Scientist: A tryptophan on one strand of the target, an oxidoreductase, stands out at this site. The target sequence is: MPEIKIAEELSGQHIGREIQFPWKFPRSAVEANVWGELREVHHDAGDEIVVWLASLSEDMGGEKSEFVVRRGTKVTVV

The starting design, an 86-residue minibinder, is: NRRRRRLRRLERFVRRVARKLRRLGYRVDLERDGDRFILTVDGKEIIMMPDPGDPDSAIAYKPNSPGFSANLRDLLRLVLALLKMQ

Predicted starting complex, target first:
Amino acid sequence: MPEIKIAEELSGQHIGREIQFPWKFPRSAVEANVWGELREVHHDAGDEIVVWLASLSEDMGGEKSEFVVRRGTKVTVV
Amino acid sequence: NRRRRRLRRLERFVRRVARKLRRLGYRVDLERDGDRFILTVDGKEIIMMPDPGDPDSAIAYKPNSPGFSANLRDLLRLVLALLKMQ
Repeated sequence: MPEIKIAEELSGQHIGREIQFPWKFPRSAVEANVWGELREVHHDAGDEIVVWLASLSEDMGGEKSEFVVRRGTKVTVV
Repeated sequence: NRRRRRLRRLERFVRRVARKLRRLGYRVDLERDGDRFILTVDGKEIIMMPDPGDPDSAIAYKPNSPGFSANLRDLLRLVLALLKMQ
């Protein structure tokens, strides 16, 4: 069952899971929903969480992509 | 029939995106593969298909990348953003 969390709740236990969240491209401001396999999450004392997603394809060699989100961003863990 | 209508609607937007990209100077090829459209822009592929969860949106992604879904009205802007993404 999909679980709804906020970005700061993502942790090592979610690595390898499919993650979905709203995303706004920095320069173009295009609003989208993005999803992929969680490869890395980075937390610090700041207001931003760095989330790294890869393709959901079976190939484990896929490149990860960086998404910077704010605390409170609603995240779906599939 | 519903699936076919959504595919025809997406095709209209994708063809418009291709035309606009060509006017901007890009080399663009458009190919259909079943329910997917493959747009090749200066050698970079972007795959698009209807979003089954939202008839007003399309899914778009590059090979081996995360997936994105956005409103059809933003399709050109989404394609341009994906082309610039590392």

How do they fit together?

Colleague: All structures and outcomes here are unverified computed predictions, not measurements. The binder's fifth strand pairs with a target strand, with backbone hydrogen bonds from G67 to that tryptophan, W35, and from S69 to N33. Binder F68 lies against the target's W23, F25, V34 and F67, while the binder's second helix covers target F25 and V30. This design is the first parent, meaning the best so far.

Scientist: Summarise the binding consequence of I to F at position 59 with G to F at position 67.

Colleague: Greatly reduced binding is predicted. Both new rings touch the target's W35, and the one at 67 also reaches L56, but binder S69 loses its contact with W35. Two bulky groups may crowd that tryptophan.

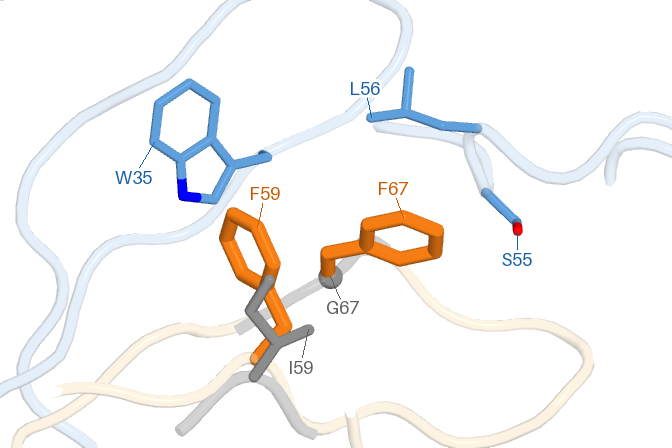
G to F at position 67 and I to F at position 59 near target W35, S55 and L56, with old side chains gray, new ones orange and target residues blue. In every panel, a dashed line is a polar contact in that particular model; a bond that most other predictions lack is treated as absent in the text.

Scientist: Any binding benefit from I to V at position 59, N to V at 64 and L to N at 82?

Colleague: None, they're a large predicted liability. In the parent, I59 rests on target W35, N64 grazes S55 and E63, and L82 brushes F25. The candidate has no reliable placement, so its contacts can't explain the loss.

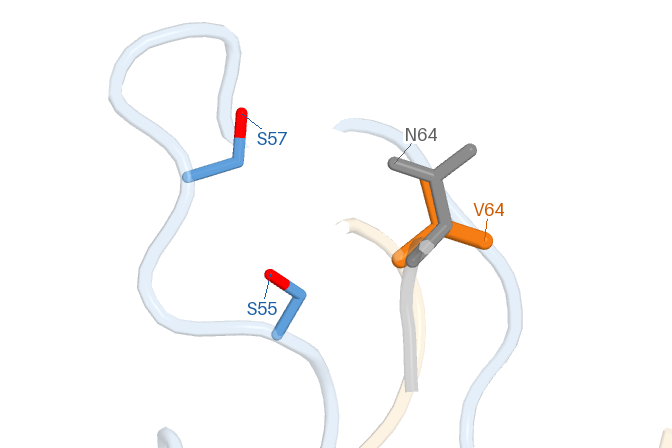
N to V at position 64, with target S55 and S57.

Scientist: I'm thinking about I to Y at position 59 and P to V at 66. Worth it?

Colleague: Probably not, since binding is predicted to fall sharply. Tyrosine still meets target W35, though binder S69 no longer does. Valine keeps proline's contacts with target L53 and F67, trading S65 for V34 and A54. Losing proline's rigidity may unsettle the loop entering the paired strand.

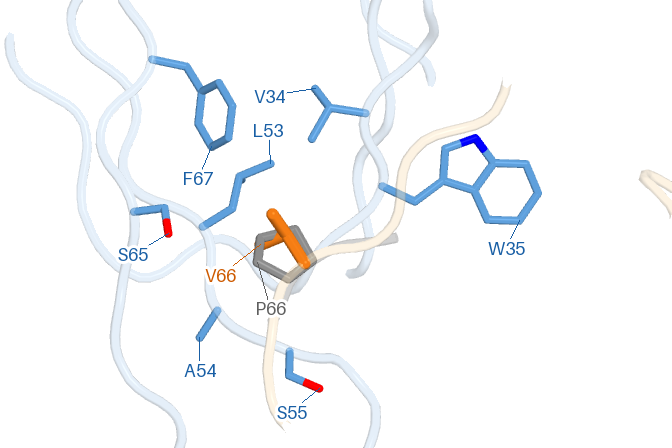
P to V at position 66, with target V34, L53, A54, S65 and F67.

Scientist: What would you expect from N to L at position 64, F to Y at 68 and S to Y at 69?

Colleague: Expect much weaker binding, with no dependable pose. Binder F68 normally occupies a hydrophobic patch, where an added hydroxyl could lack a partner. Tyrosine at 69 might also crowd target W35, but both ideas are inferences.

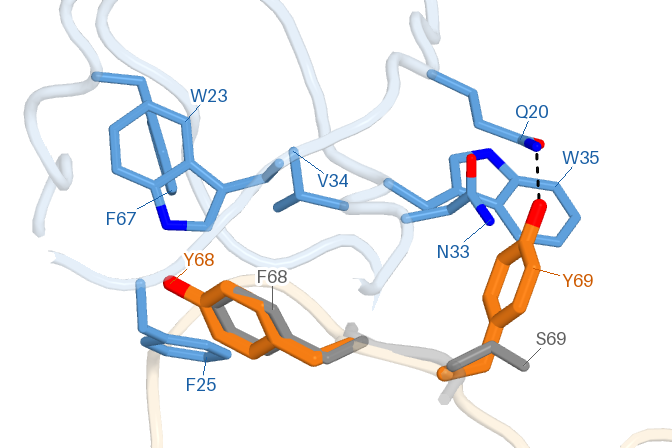
F to Y at position 68 and S to Y at 69, with target W23, F25, N33 and W35.

Scientist: Sum up F to I at position 68, A to E at 70 and R to H at 77.

Colleague: Predicted binding is far lower, and the docking is uncertain. The mutations remove the central ring, put a charge where alanine meets target A32, and shorten the side chain that hydrogen-bonds to the target's S28 backbone. Any of these could contribute.

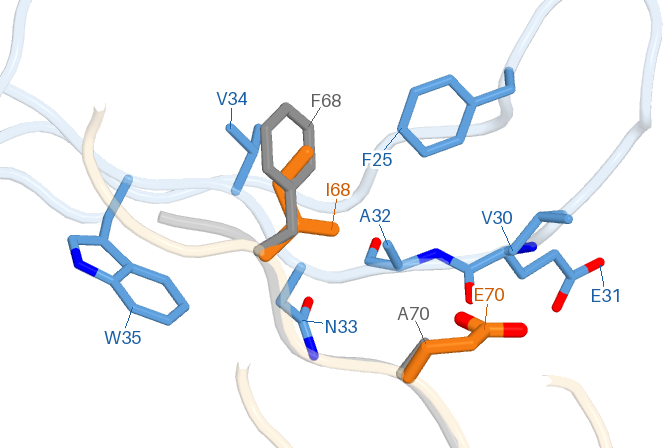
F to I at position 68 and A to E at 70, laid onto the parent's pose near target F25, A32 and V34.

Scientist: Is there any benefit from G to Y at position 67, F to L at 68 and A to V at 70?

Colleague: No, a heavy cost is predicted. Tyrosine reaches target W35 and L56, and binder D51 and P52 now touch W35 in place of S69. Valine stays on target A32. Leucine picks up A32 but loses target W23 and F67, suggesting that it fills the aromatic patch less well.

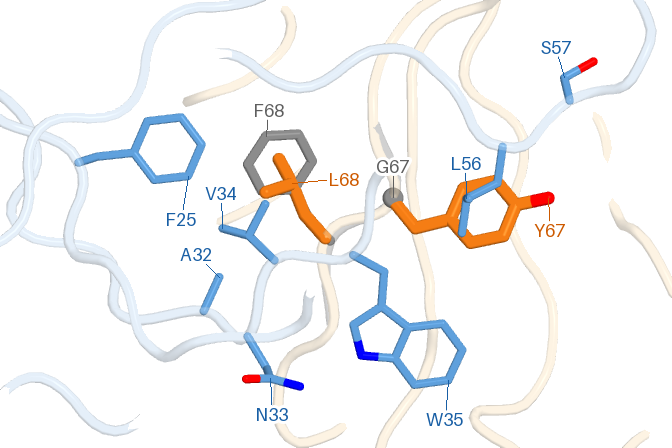
F to L at position 68 and G to Y at 67, with target F25, V34, W35 and L56.

Scientist: Are S to L at position 65, P to Y at 66 and L to Y at 78 worth making?

Colleague: Probably not, as a steep drop is predicted and no clear pose emerges. In the parent, binder S65 only skims target S55, P66 nestles against L53, S65 and F67, and L78 rests on F25. All three grow larger, perhaps beyond the available room.

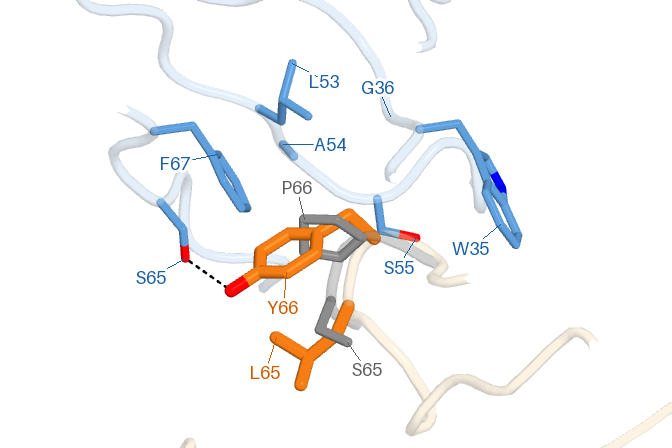
P to Y at position 66 and S to L at 65, with target L53, S55, S65 and F67.

Scientist: What should happen with G to W at position 67, A to N at 70 and R to Y at 77?

Colleague: Expect weaker binding. The new tryptophan touches target W35 and L56 and hydrogen-bonds to S57, while asparagine swaps contact with A32 for a bond to the E31 backbone. Tyrosine, however, loses arginine's bond to target S28 and only grazes V30. The added hydrogen bonds apparently don't compensate.

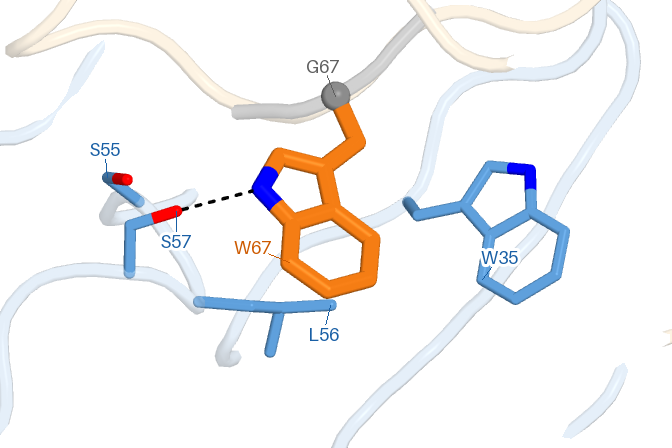
G to W at position 67, with target W35, L56 and S57.

Scientist: Summarise the effect of A to E at position 70, R to A at 77 and A to Q at 81.

Colleague: Binding is predicted to be greatly reduced, with no trustworthy pose. Alanine can't reproduce arginine's reach to target S28 and V30, and the long polar side chains may fit poorly where alanines sat against target A32 and F25.

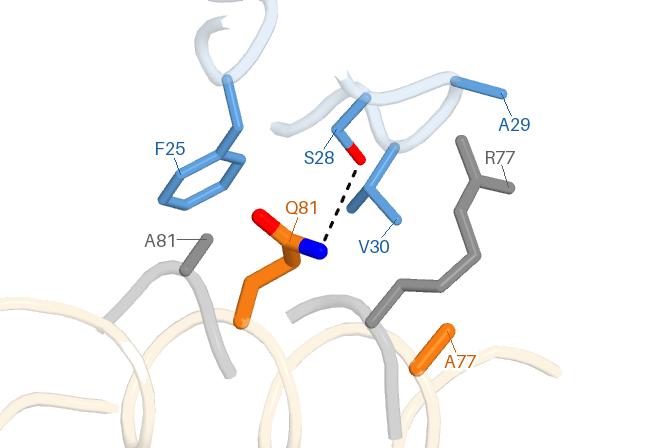
A to Q at position 81 and R to A at 77, with target F25, S28 and V30.

Scientist: Any gain from P to L at position 66, R to K at 77 and L to Y at 78?

Colleague: None, the prediction is a major loss. Leucine trades target S65 for V34 and A54, as valine did, and tyrosine stays on F25. Lysine retains target V30 but lacks the bond to S28, so keeping the charge doesn't preserve arginine's interactions.

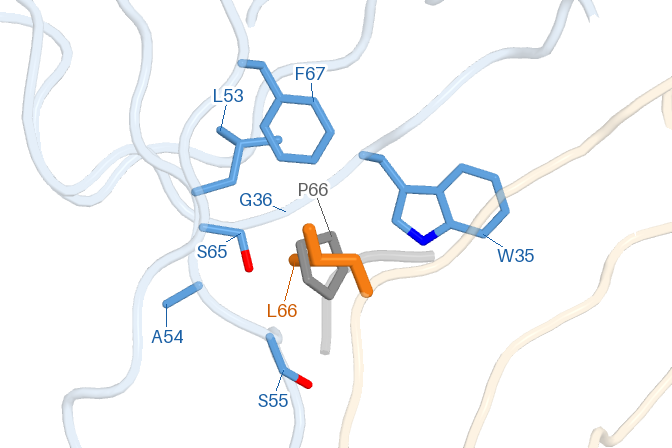
P to L at position 66, with target L53, A54, S65 and F67.

Scientist: What about K to Q at position 20 with G to H at 67? Worth it?

Colleague: Probably, yes. A gain in binding is predicted, and this candidate becomes the parent with both mutations. Histidine keeps the backbone bond to target W35 and adds side-chain packing against it, while binder P66 gains target A54. A compact, polar ring may suit this spot. Position 20, in the first helix, has no lasting target contact before or after, but its contribution isn't isolated.

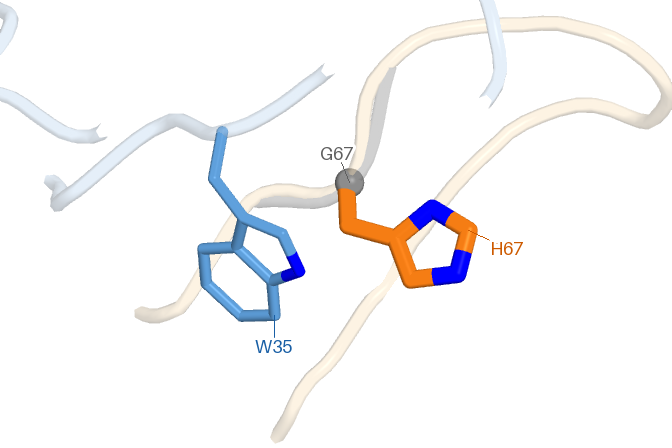
G to H at position 67, with target W35.

Scientist: What would you expect from H to R at position 67 and L to M at 78?

Colleague: Expect roughly unchanged binding, so the parent stays. Arginine preserves both the bond and the packing with target W35, methionine still covers F25, and binder D74 picks up V30. Both flexible side chains seem able to stand in.

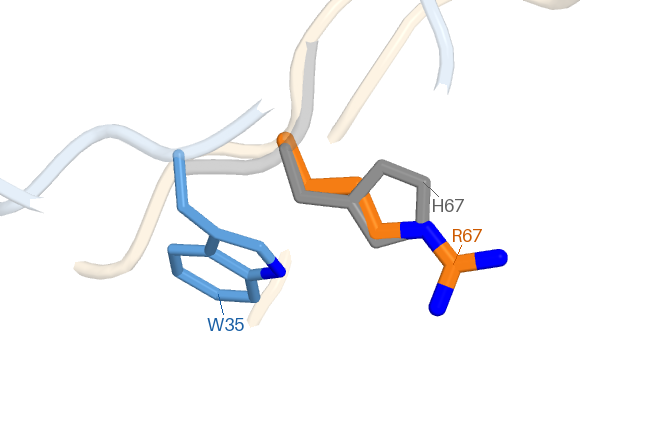
H to R at position 67, with target W35.

Scientist: Give me the consequence of M to A at position 48, M to R at 49 and H to G at 67.

Colleague: Much reduced binding is predicted. Glycine keeps the backbone bond but gives up packing on target W35, as does binder S69, and P66 loses target A54. Positions 48 and 49, in the third strand, make no consistent target contact, though changing them might disturb the binder's fold.

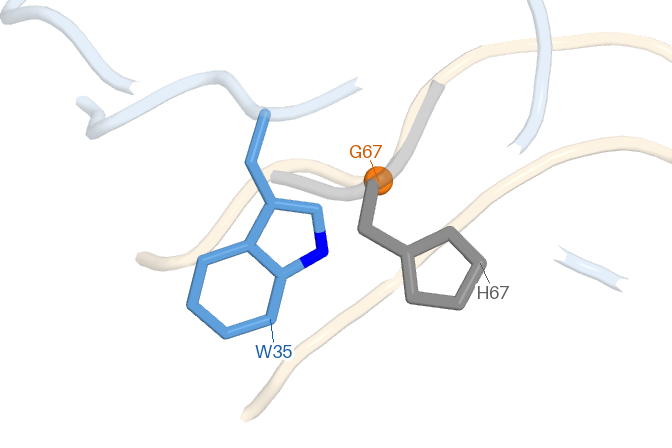
H to G at position 67, with target W35.

Scientist: Does binding benefit from P to H at position 66 and L to I at 78?

Colleague: No, they're a serious predicted liability. Histidine hydrogen-bonds to target S65 and retains F67, but abandons L53 and A54. Isoleucine keeps target F25 and adds V30. The polar bond may be a poor exchange for proline's snug hydrophobic fit.

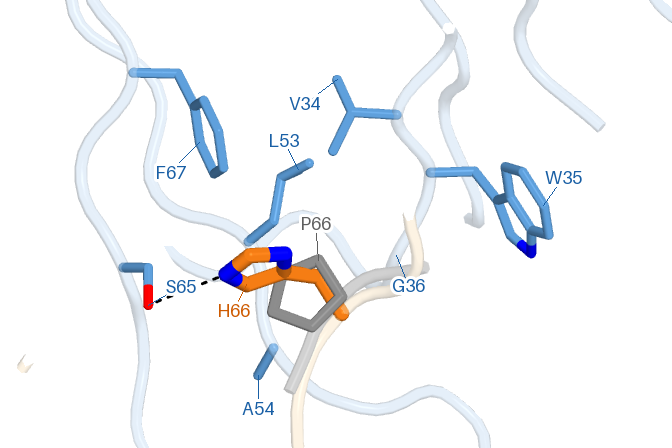
P to H at position 66, with target L53, A54, S65 and F67.

Scientist: Would H to L at position 67 and R to W at 77 be worthwhile?

Colleague: Probably not, because predicted binding falls a long way. Leucine still meets target W35 and tryptophan still meets V30, while binder I59 loses W35. These modest contact changes don't fully explain the drop.

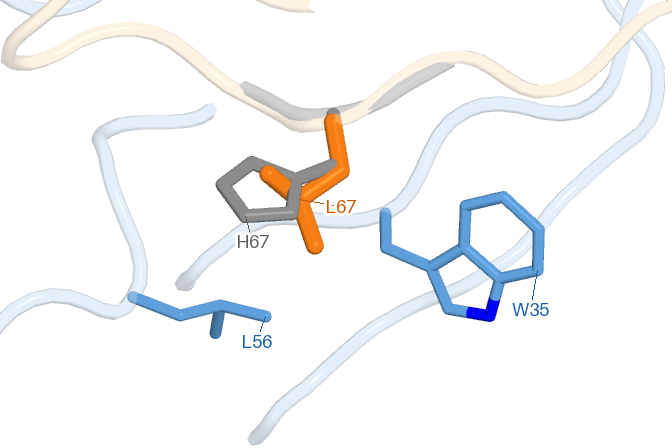
H to L at position 67, with target W35 and L56.

Scientist: What do you expect of N to G at position 64, A to S at 81 and Q to D at 86?

Colleague: Expect about the same binding, leaving the parent in place. Serine stays against target F25 and adds a hydrogen bond to S28. Position 64 remains peripheral, and position 86 loses only a faint touch on target S65.

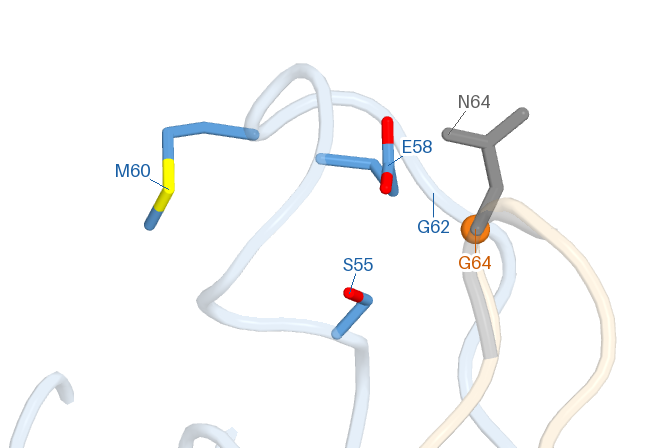
N to G at position 64, with target S55 and G62.

Scientist: Summarise M to E at position 49, L to F at 78 and A to S at 81.

Colleague: Enhanced binding is predicted, and all three mutations are kept. Phenylalanine replaces leucine against target F25, plausibly giving favorable ring-to-ring packing. Serine again bonds to target S28, binder M85 gains target F67, and position 49 still has no stable target contact. Serine brought no net gain in the previous combination, and no single mutation can take the credit here.

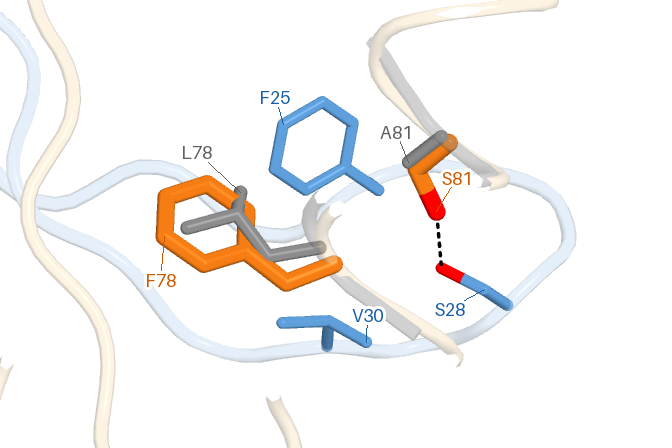
A to S at position 81 and L to F at 78, with target F25, S28 and V30.

Scientist: Which design comes out best overall?

Colleague: That candidate, which carries Q20, E49, H67, F78 and S81. It has a confidently modelled interface and is predicted to bind better than the start. Its sequence is: NRRRRRLRRLERFVRRVARQLRRLGYRVDLERDGDRFILTVDGKEIIMEPDPGDPDSAIAYKPNSPHFSANLRDLLRFVLSLLKMQ

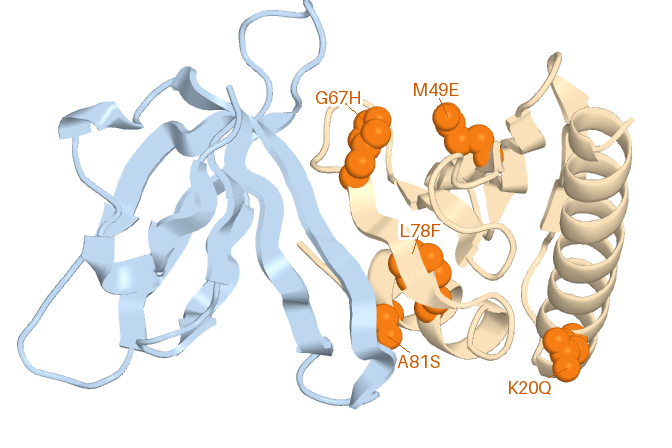
The final complex, with the target pale blue, the binder pale orange and side chains that differ from the start as orange spheres.

Scientist: So what does this target want from a binder?

Colleague: The predictions favor a strand paired with target N33 and W35, with binder P66 leading into it and F68 filling the aromatic patch. Around target W35, they favor binder I59, S69 and histidine or perhaps arginine at 67. Binder position 70 seems best left small. On the helix, they favor R77 reaching target S28 and V30, with F78, a small residue at 81, L82 and nearby M85 covering target F25.

Mutations always came in groups, so the cautions are tentative. The predictions argue against replacing binder P66, F68 or R77, against bulky hydrophobic residues at 67, and against tyrosine at 78. Extra contacts seem to help little when they come at the expense of this core.